A binder for this site on an HTH iclR-type domain-containing protein from Alphaproteobacteria had to cover exposed methionine, leucine and isoleucine side chains while accommodating the acidic, basic and polar groups around them. All structures and effects on binding were computed, not measured, and reflect how a structure prediction model judged the interface.

Target sequence: MRDILRSVLLSTARSGRTLTYAELAKQLALQPPHTIHRAGLLLEDLMRDQEAKAEPQLASFVVSRARAGLPTPGFFMLMRELGLYDGPDMGTEARELVEDERARCAQWI

Starting minibinder, 83 residues: SEEAEALRREILREMQQLHEVIAAEDEELAESMGQVIRMYEGGAPLAEIEEALAQVYAGARSKEIRRAIREILRLVDALEAEQ

Backbone model:
Amino acid sequence: MRDILRSVLLSTARSGRTLTYAELAKQLALQPPHTIHRAGLLLEDLMRDQEAKAEPQLASFVVSRARAGLPTPGFFMLMRELGLYDGPDMGTEARELVEDERARCAQWI
Amino acid sequence: SEEAEALRREILREMQQLHEVIAAEDEELAESMGQVIRMYEGGAPLAEIEEALAQVYAGARSKEIRRAIREILRLVDALEAEQ
């Protein structure tokens, strides 16, 4: 499952696109019920793995439909817990974090 | 909409499960989580629910509880997108 998640997000990053959490769940072929919850668990497992390996965060390409291209508050909460960010969940600083992380991913792949 | 109603039910169920987990470890935090549930059932704006969940998150010592709060916040976000 982790390899499939990486592959989906690498493909997304290479294309210059983003995915919503619902679209990610569909691309992972997760079956109802609770597909957003289950996609979130996989995504957070990947985030911890990438932090442990000092890799840039592919999760930065997964966005909330309601937040104008930003990830959910949960992304920023976990980034802060991992020591990768110390700012707010929205505004200029949050947008710069996400854009910087996506750029780091593009350089890394 | 049917998607929004399904999300509303899922959010409540997840909050209730989390409340039970918290109550086993931290009575004071459990009271805070109980208030979030009452606000949610009472129709409080979702932005207020998010802020209240962030306060419970700040008080949580368990990684498992913090993960559960982040998952509930993802569901709340999905509900906001449906409205």

The binder made most of its starting contacts through helix 4, with others from helices 1 and 3. Each variant was compared with the parent sequence, meaning the best design at that point.

Predicted affinity for the target fell with leucine in place of Ala54. The alanine, in helix 3, had only grazed target Met77, and the variant could not be placed confidently. A bulkier hydrophobic group may have fitted poorly there.

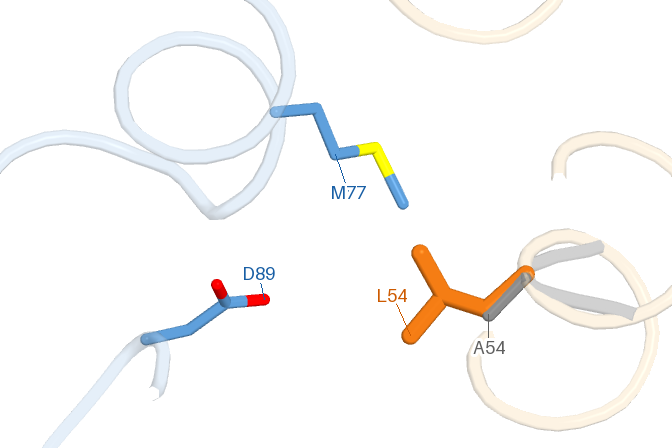
Leucine in place of Ala54, overlaid on the parent's pose near target Met77 and Asp89, with the old side chain gray, the new one orange and target residues blue. In every panel, a dashed line is a polar contact in that particular model; the description keeps to bonds found in a majority of the models.

What arginine in place of Glu51 did to predicted binding was improve it. Neither side chain at this helix 3 position made steady contact with the target, and binder Glu71 lost its hydrogen bond to target His37, so the contacts did not explain the gain. The edit was carried forward.

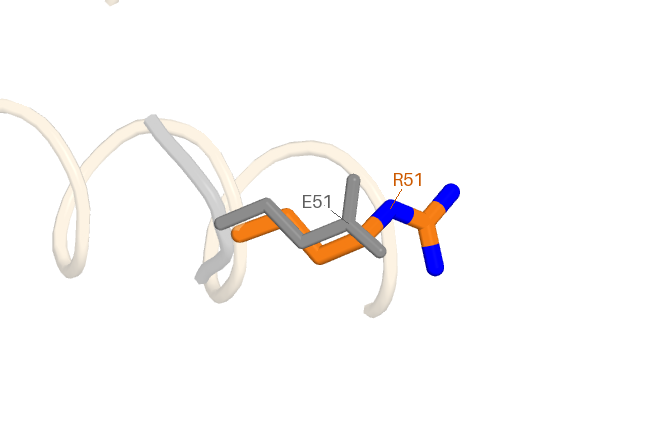
Arginine in place of Glu51, with no target residue close enough to draw.

The model estimated that phenylalanine in place of Ala54 greatly diminished binding. Where alanine had brushed target Met77, the ring left no reliable pose, again suggesting that hydrophobic bulk was unwelcome.

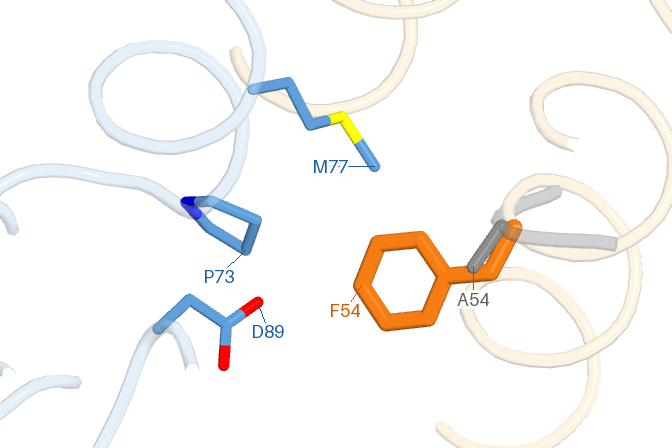
Phenylalanine in place of Ala54, with target Pro73, Met77 and Asp89.

When isoleucine was introduced in place of Leu75, predicted binding was essentially unchanged. The helix 4 leucine had lightly touched target Ile36 and His37, and isoleucine reached only His37. A similarly sized aliphatic group apparently served as well, and the parent sequence kept leucine.

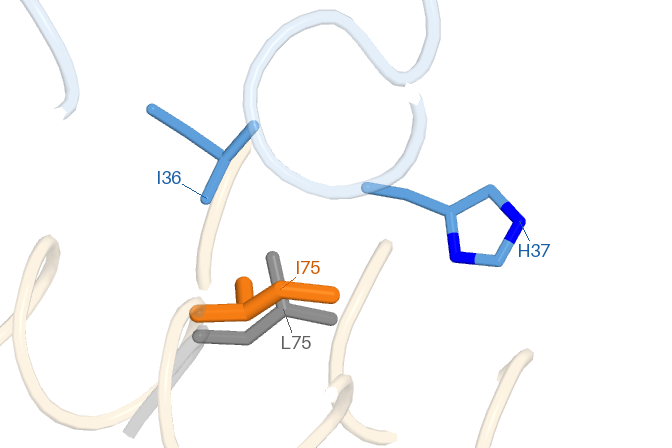
Isoleucine in place of Leu75, with target Ile36 and His37.

What glycine in place of Glu10 did was reduce modelled binding. This helix 1 glutamate had rested against target His34 and hydrogen-bonded to it, whereas glycine made no lasting contact. Glycine may also have loosened the helix.

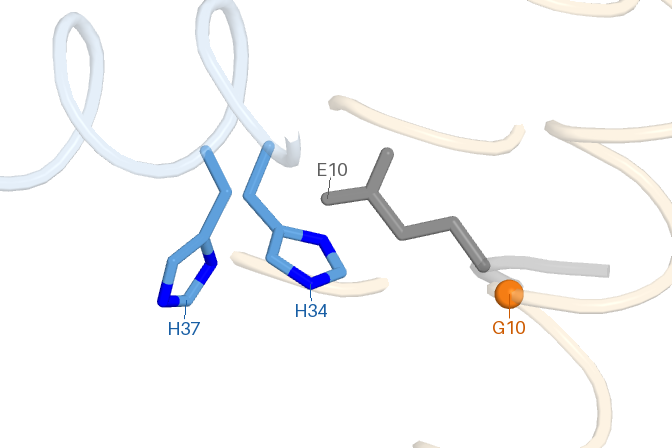
Glycine in place of Glu10, with target His34 and His37.

Bearing histidine in place of Arg74, the binder was predicted to bind less strongly. From helix 4, arginine had lain against target Tyr21, Gly40, Glu44 and Thr72, forming a salt bridge with Glu44. The shorter histidine still touched Tyr21 and hydrogen-bonded to Thr72, but missed Glu44, which was probably the costly loss.

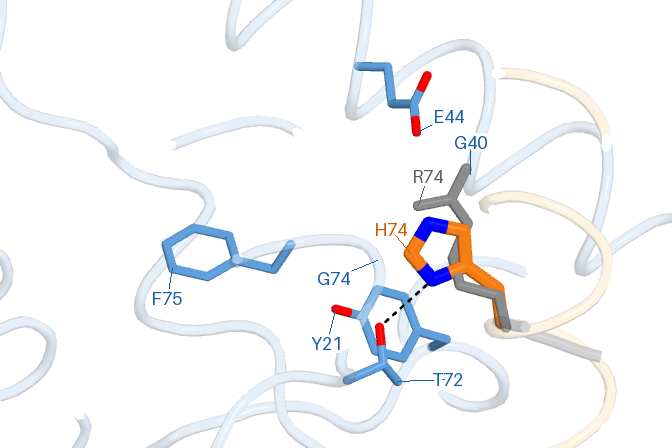
Histidine in place of Arg74, with target Tyr21, Gly40, Glu44 and Thr72.

Computed affinity dropped with phenylalanine in place of Leu75. The ring pressed against target His37, where leucine had only skimmed that residue and Ile36. Closer contact did not help, perhaps because a rigid aromatic group suited the space less well.

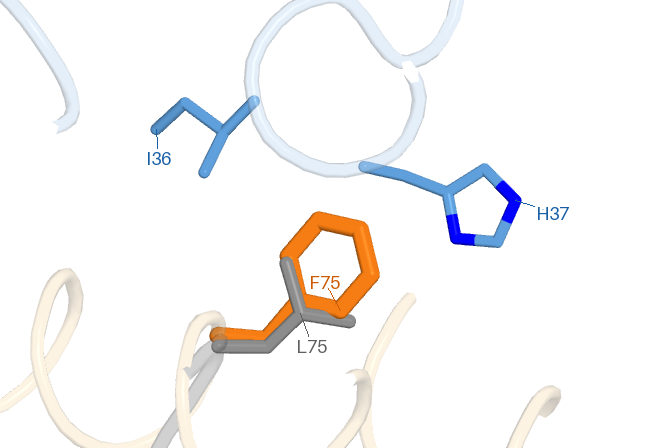
Phenylalanine in place of Leu75, with target Ile36 and His37.

The predicted effect of leucine in place of Ala81 was weaker binding. Near the end of helix 4, alanine had met target Arg65; leucine instead engaged target Tyr21, Ile36 and Ser64, and the binder shifted. Binder Glu3 and Glu50 gained contacts, but binder Glu10 left target His34, and binder Arg66 lost its salt bridge to target Glu81. Those losses plausibly outweighed the new packing.

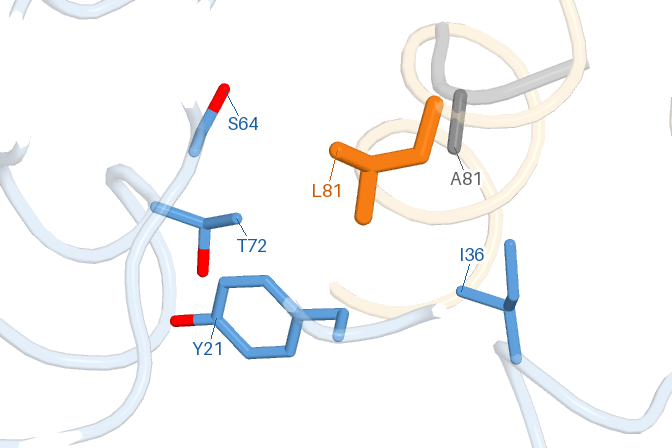
Leucine in place of Ala81, with the old binder overlaid on the new pose beside target Tyr21, Ile36, Ser64 and Thr72.

The model estimated that lysine in place of Ala54 boosted binding. Whereas alanine had scarcely reached target Met77, lysine lay along target Pro73 and Met77 and formed a salt bridge with target Asp89. Its flexible chain and charged tip probably supplied a combination that leucine and phenylalanine could not. Lys54 joined Arg51 in the parent sequence.

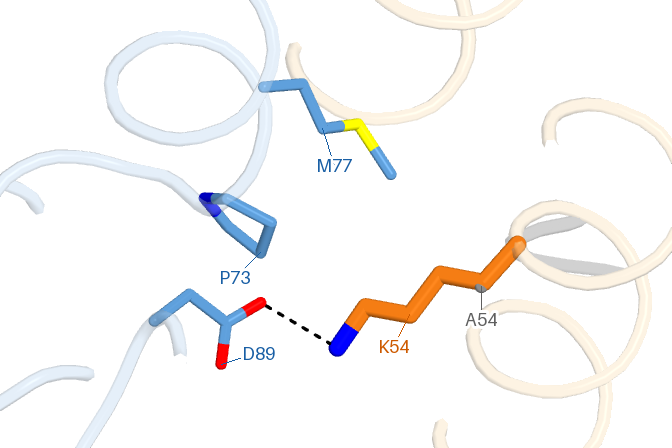
Lysine in place of Ala54, with target Pro73, Met77 and Asp89.

When serine was put in place of Lys54, predicted binding weakened. Serine lost target Pro73 and the Asp89 salt bridge and only grazed Met77, suggesting that polarity could not substitute for reach and charge.

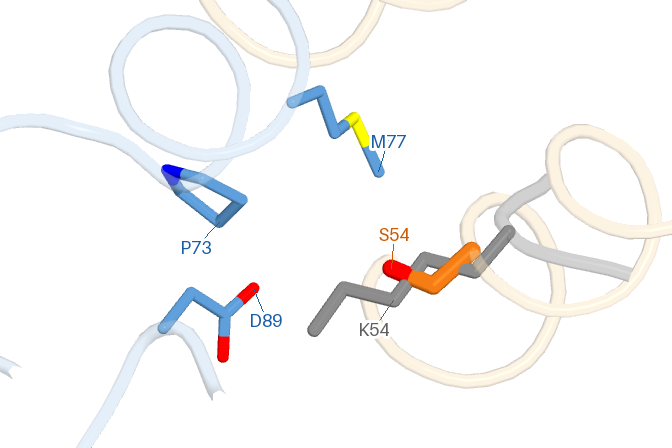
Serine in place of Lys54, with target Pro73, Met77 and Asp89.

Tyrosine in place of Arg74 basically left modelled binding as it was. In this parent, arginine had touched target Tyr21, Ile36 and Gly40 and formed a salt bridge with Glu44. Tyrosine covered target Gly40, Glu44, Thr72 and Gly74 and hydrogen-bonded to Glu44. Keeping that partner may explain why it was tolerated when histidine was not. Arginine was retained.

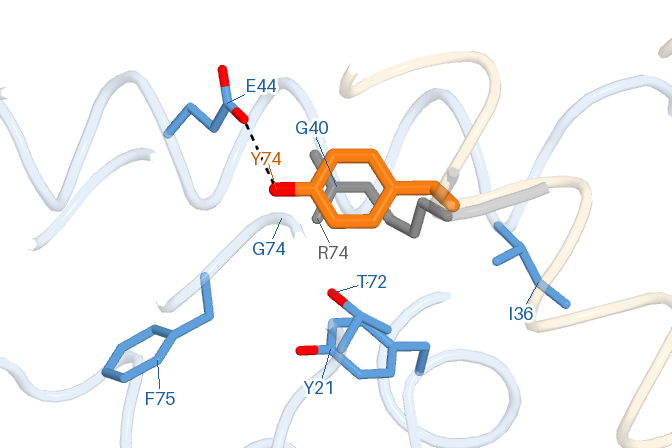
Tyrosine in place of Arg74, with target Tyr21, Ile36, Gly40, Glu44, Thr72 and Gly74.

Bearing asparagine in place of Tyr57, the binder was expected to bind far less strongly. The helix 3 tyrosine had leaned on target Met77, and the variant had no dependable pose. A small amide presumably could not replace the ring's broad contact with methionine.

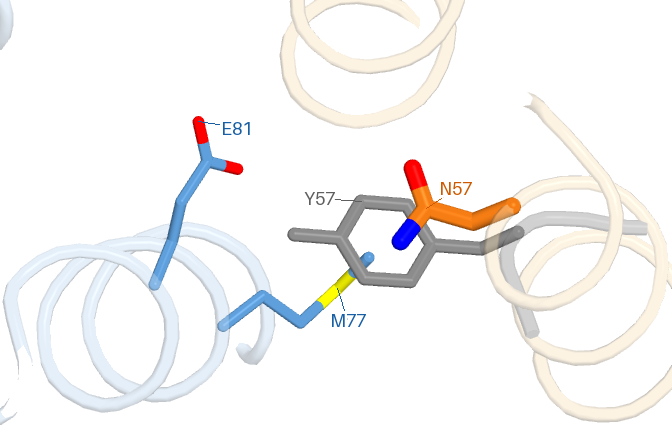
Asparagine in place of Tyr57, with target Met77 and Glu81.

Predicted affinity fell sharply with phenylalanine in place of Tyr57. The ring still met target Met77, although packing changed around binder Arg66, Arg74 and Leu75. This pointed to a role for the hydroxyl. Tyrosine had hydrogen-bonded to target Glu81 in the starting design, but that bond was not seen in this parent, so the contacts did not fully explain the loss.

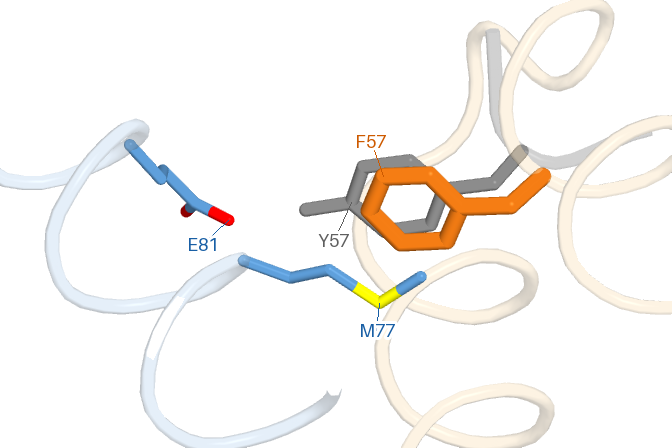
Phenylalanine in place of Tyr57, with target Met77 and Glu81.

What lysine in place of Glu71 did to computed binding was reduce it severely. The helix 4 glutamate had sat against target His37 and Leu41, near the like charge of target Glu44. Reversing its charge gave no trustworthy pose, possibly because it crowded another positive group beside binder Arg67, Arg70 and Arg74.

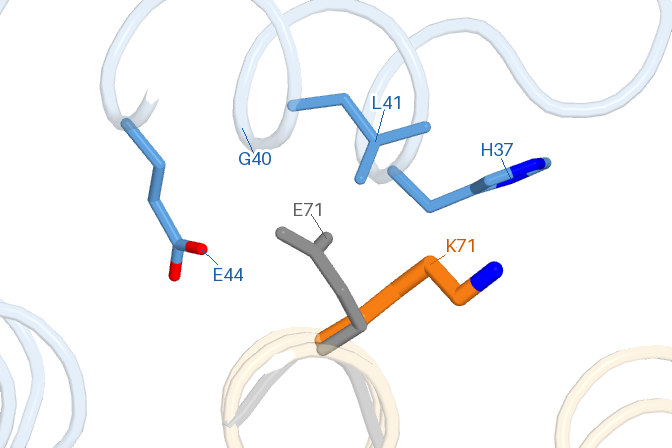
Lysine in place of Glu71, with target His37, Gly40, Leu41 and Glu44.

The model estimated that threonine in place of Arg70 greatly diminished binding. Despite lying near target Arg48, this helix 4 arginine had formed salt bridges with target Glu44 and Glu81 while covering Gly74, Met77 and Leu78. The variant could not be positioned reliably, probably because a short, neutral side chain could not span the two acids.

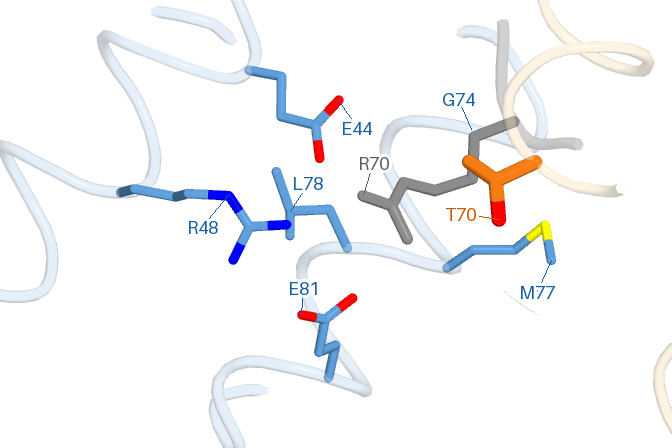
Threonine in place of Arg70, with target Glu44, Arg48, Gly74, Met77, Leu78 and Glu81.

When aspartate was introduced in place of Tyr57, predicted binding became much weaker. No convincing pose emerged. The edit removed the ring that had covered target Met77 and may also have repelled target Glu81.

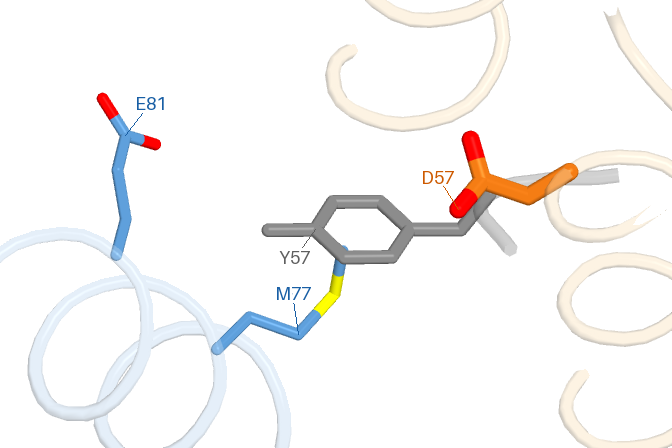
Aspartate in place of Tyr57, with target Met77 and Glu81.

What leucine in place of Glu10 did was lower modelled binding. Leucine preserved the packing against target His34 but not the hydrogen bond. Binder Arg13 gained a hydrogen bond to that histidine, apparently without making up for the glutamate.

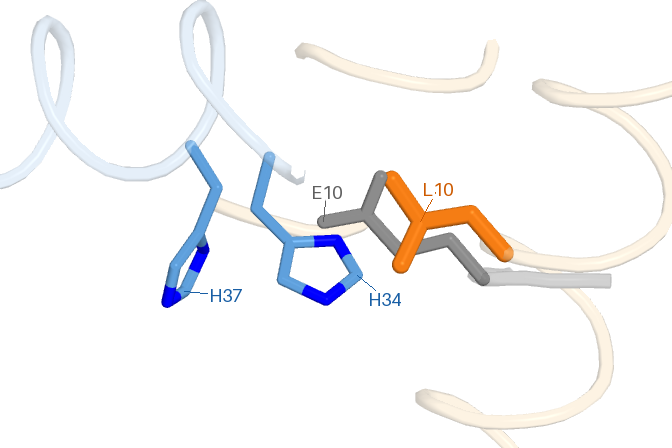
Leucine in place of Glu10, with target His34 and His37.

Bearing asparagine in place of Leu75, the binder was predicted to bind far less strongly. Leucine had by then settled against target Ile36 and His37, whereas asparagine hardly reached Ile36. Binder Glu10, Lys54 and Glu71 also lost packing contacts, suggesting that an aliphatic group here helped seat the wider interface.

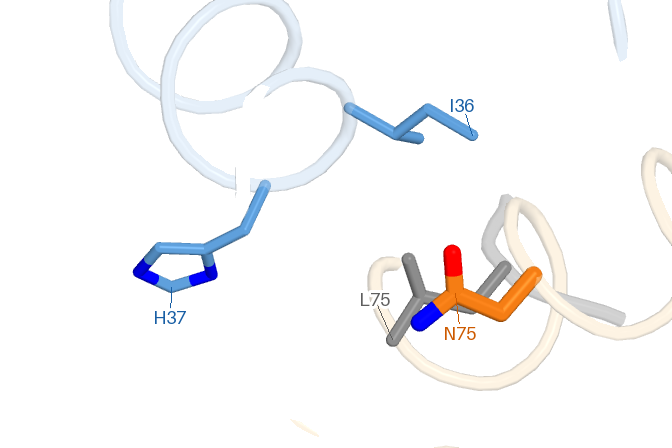
Asparagine in place of Leu75, with target Ile36 and His37.

Predicted affinity improved with glutamine in place of Glu71. Glutamine kept the contacts with target His37 and Leu41 and hydrogen-bonded to target Glu44, while binder Arg74 gained a hydrogen bond to target Tyr21. The neutral amide probably relieved repulsion from Glu44 without adding lysine's positive charge. The edit was kept.

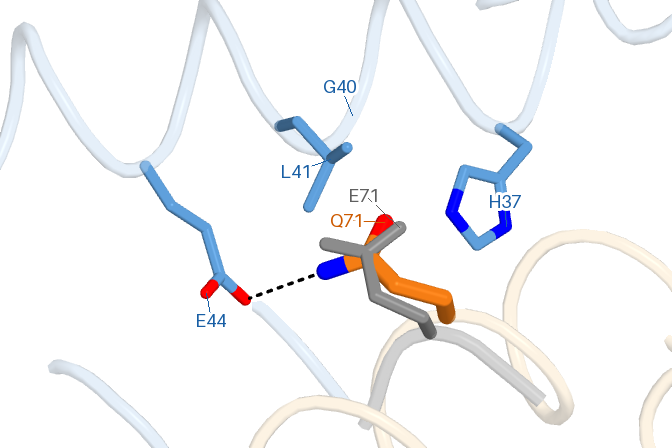
Glutamine in place of Glu71, with target His37, Gly40, Leu41 and Glu44.

The best design overall carried arginine in place of Glu51, lysine in place of Ala54 and glutamine in place of Glu71. It was predicted to bind far better than the starting design, with a confidently modelled interface.

Final sequence: SEEAEALRREILREMQQLHEVIAAEDEELAESMGQVIRMYEGGAPLAEIERALKQVYAGARSKEIRRAIRQILRLVDALEAEQ

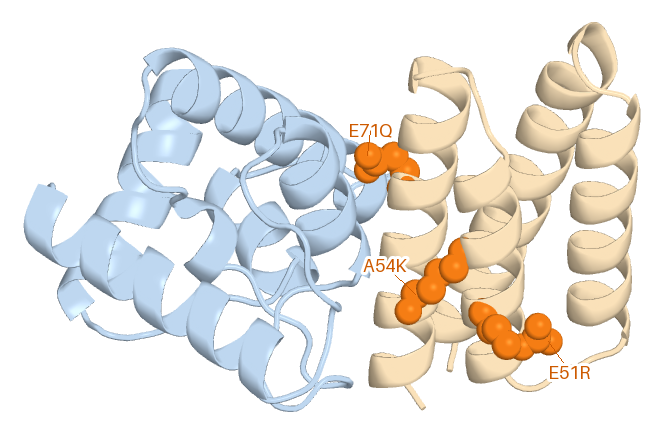
The final complex, with the target pale blue, the binder pale orange and the side chains that differ from the start as orange spheres.

On the binder's helix 4, the predictions favored arginine at 70 to bridge target Glu44 and Glu81, a neutral amide at 71, and a side chain at 74 able to bond to target Glu44, either arginine or tyrosine. Position 75 did best with leucine or isoleucine. On helix 3, they favored tyrosine at 57 against target Met77, lysine at 54 reaching target Asp89 and, for unexplained reasons, arginine at 51. On helix 1, glutamate at 10 was the preferred partner for target His34.

The predictions argued against hydrophobic bulk at binder positions 54 and 81, positive charge at 71, phenylalanine or asparagine at 75, and even the removal of the hydroxyl at 57. They also disfavored side chains at 54, 70 and 74 that were too short to reach the target's acidic residues.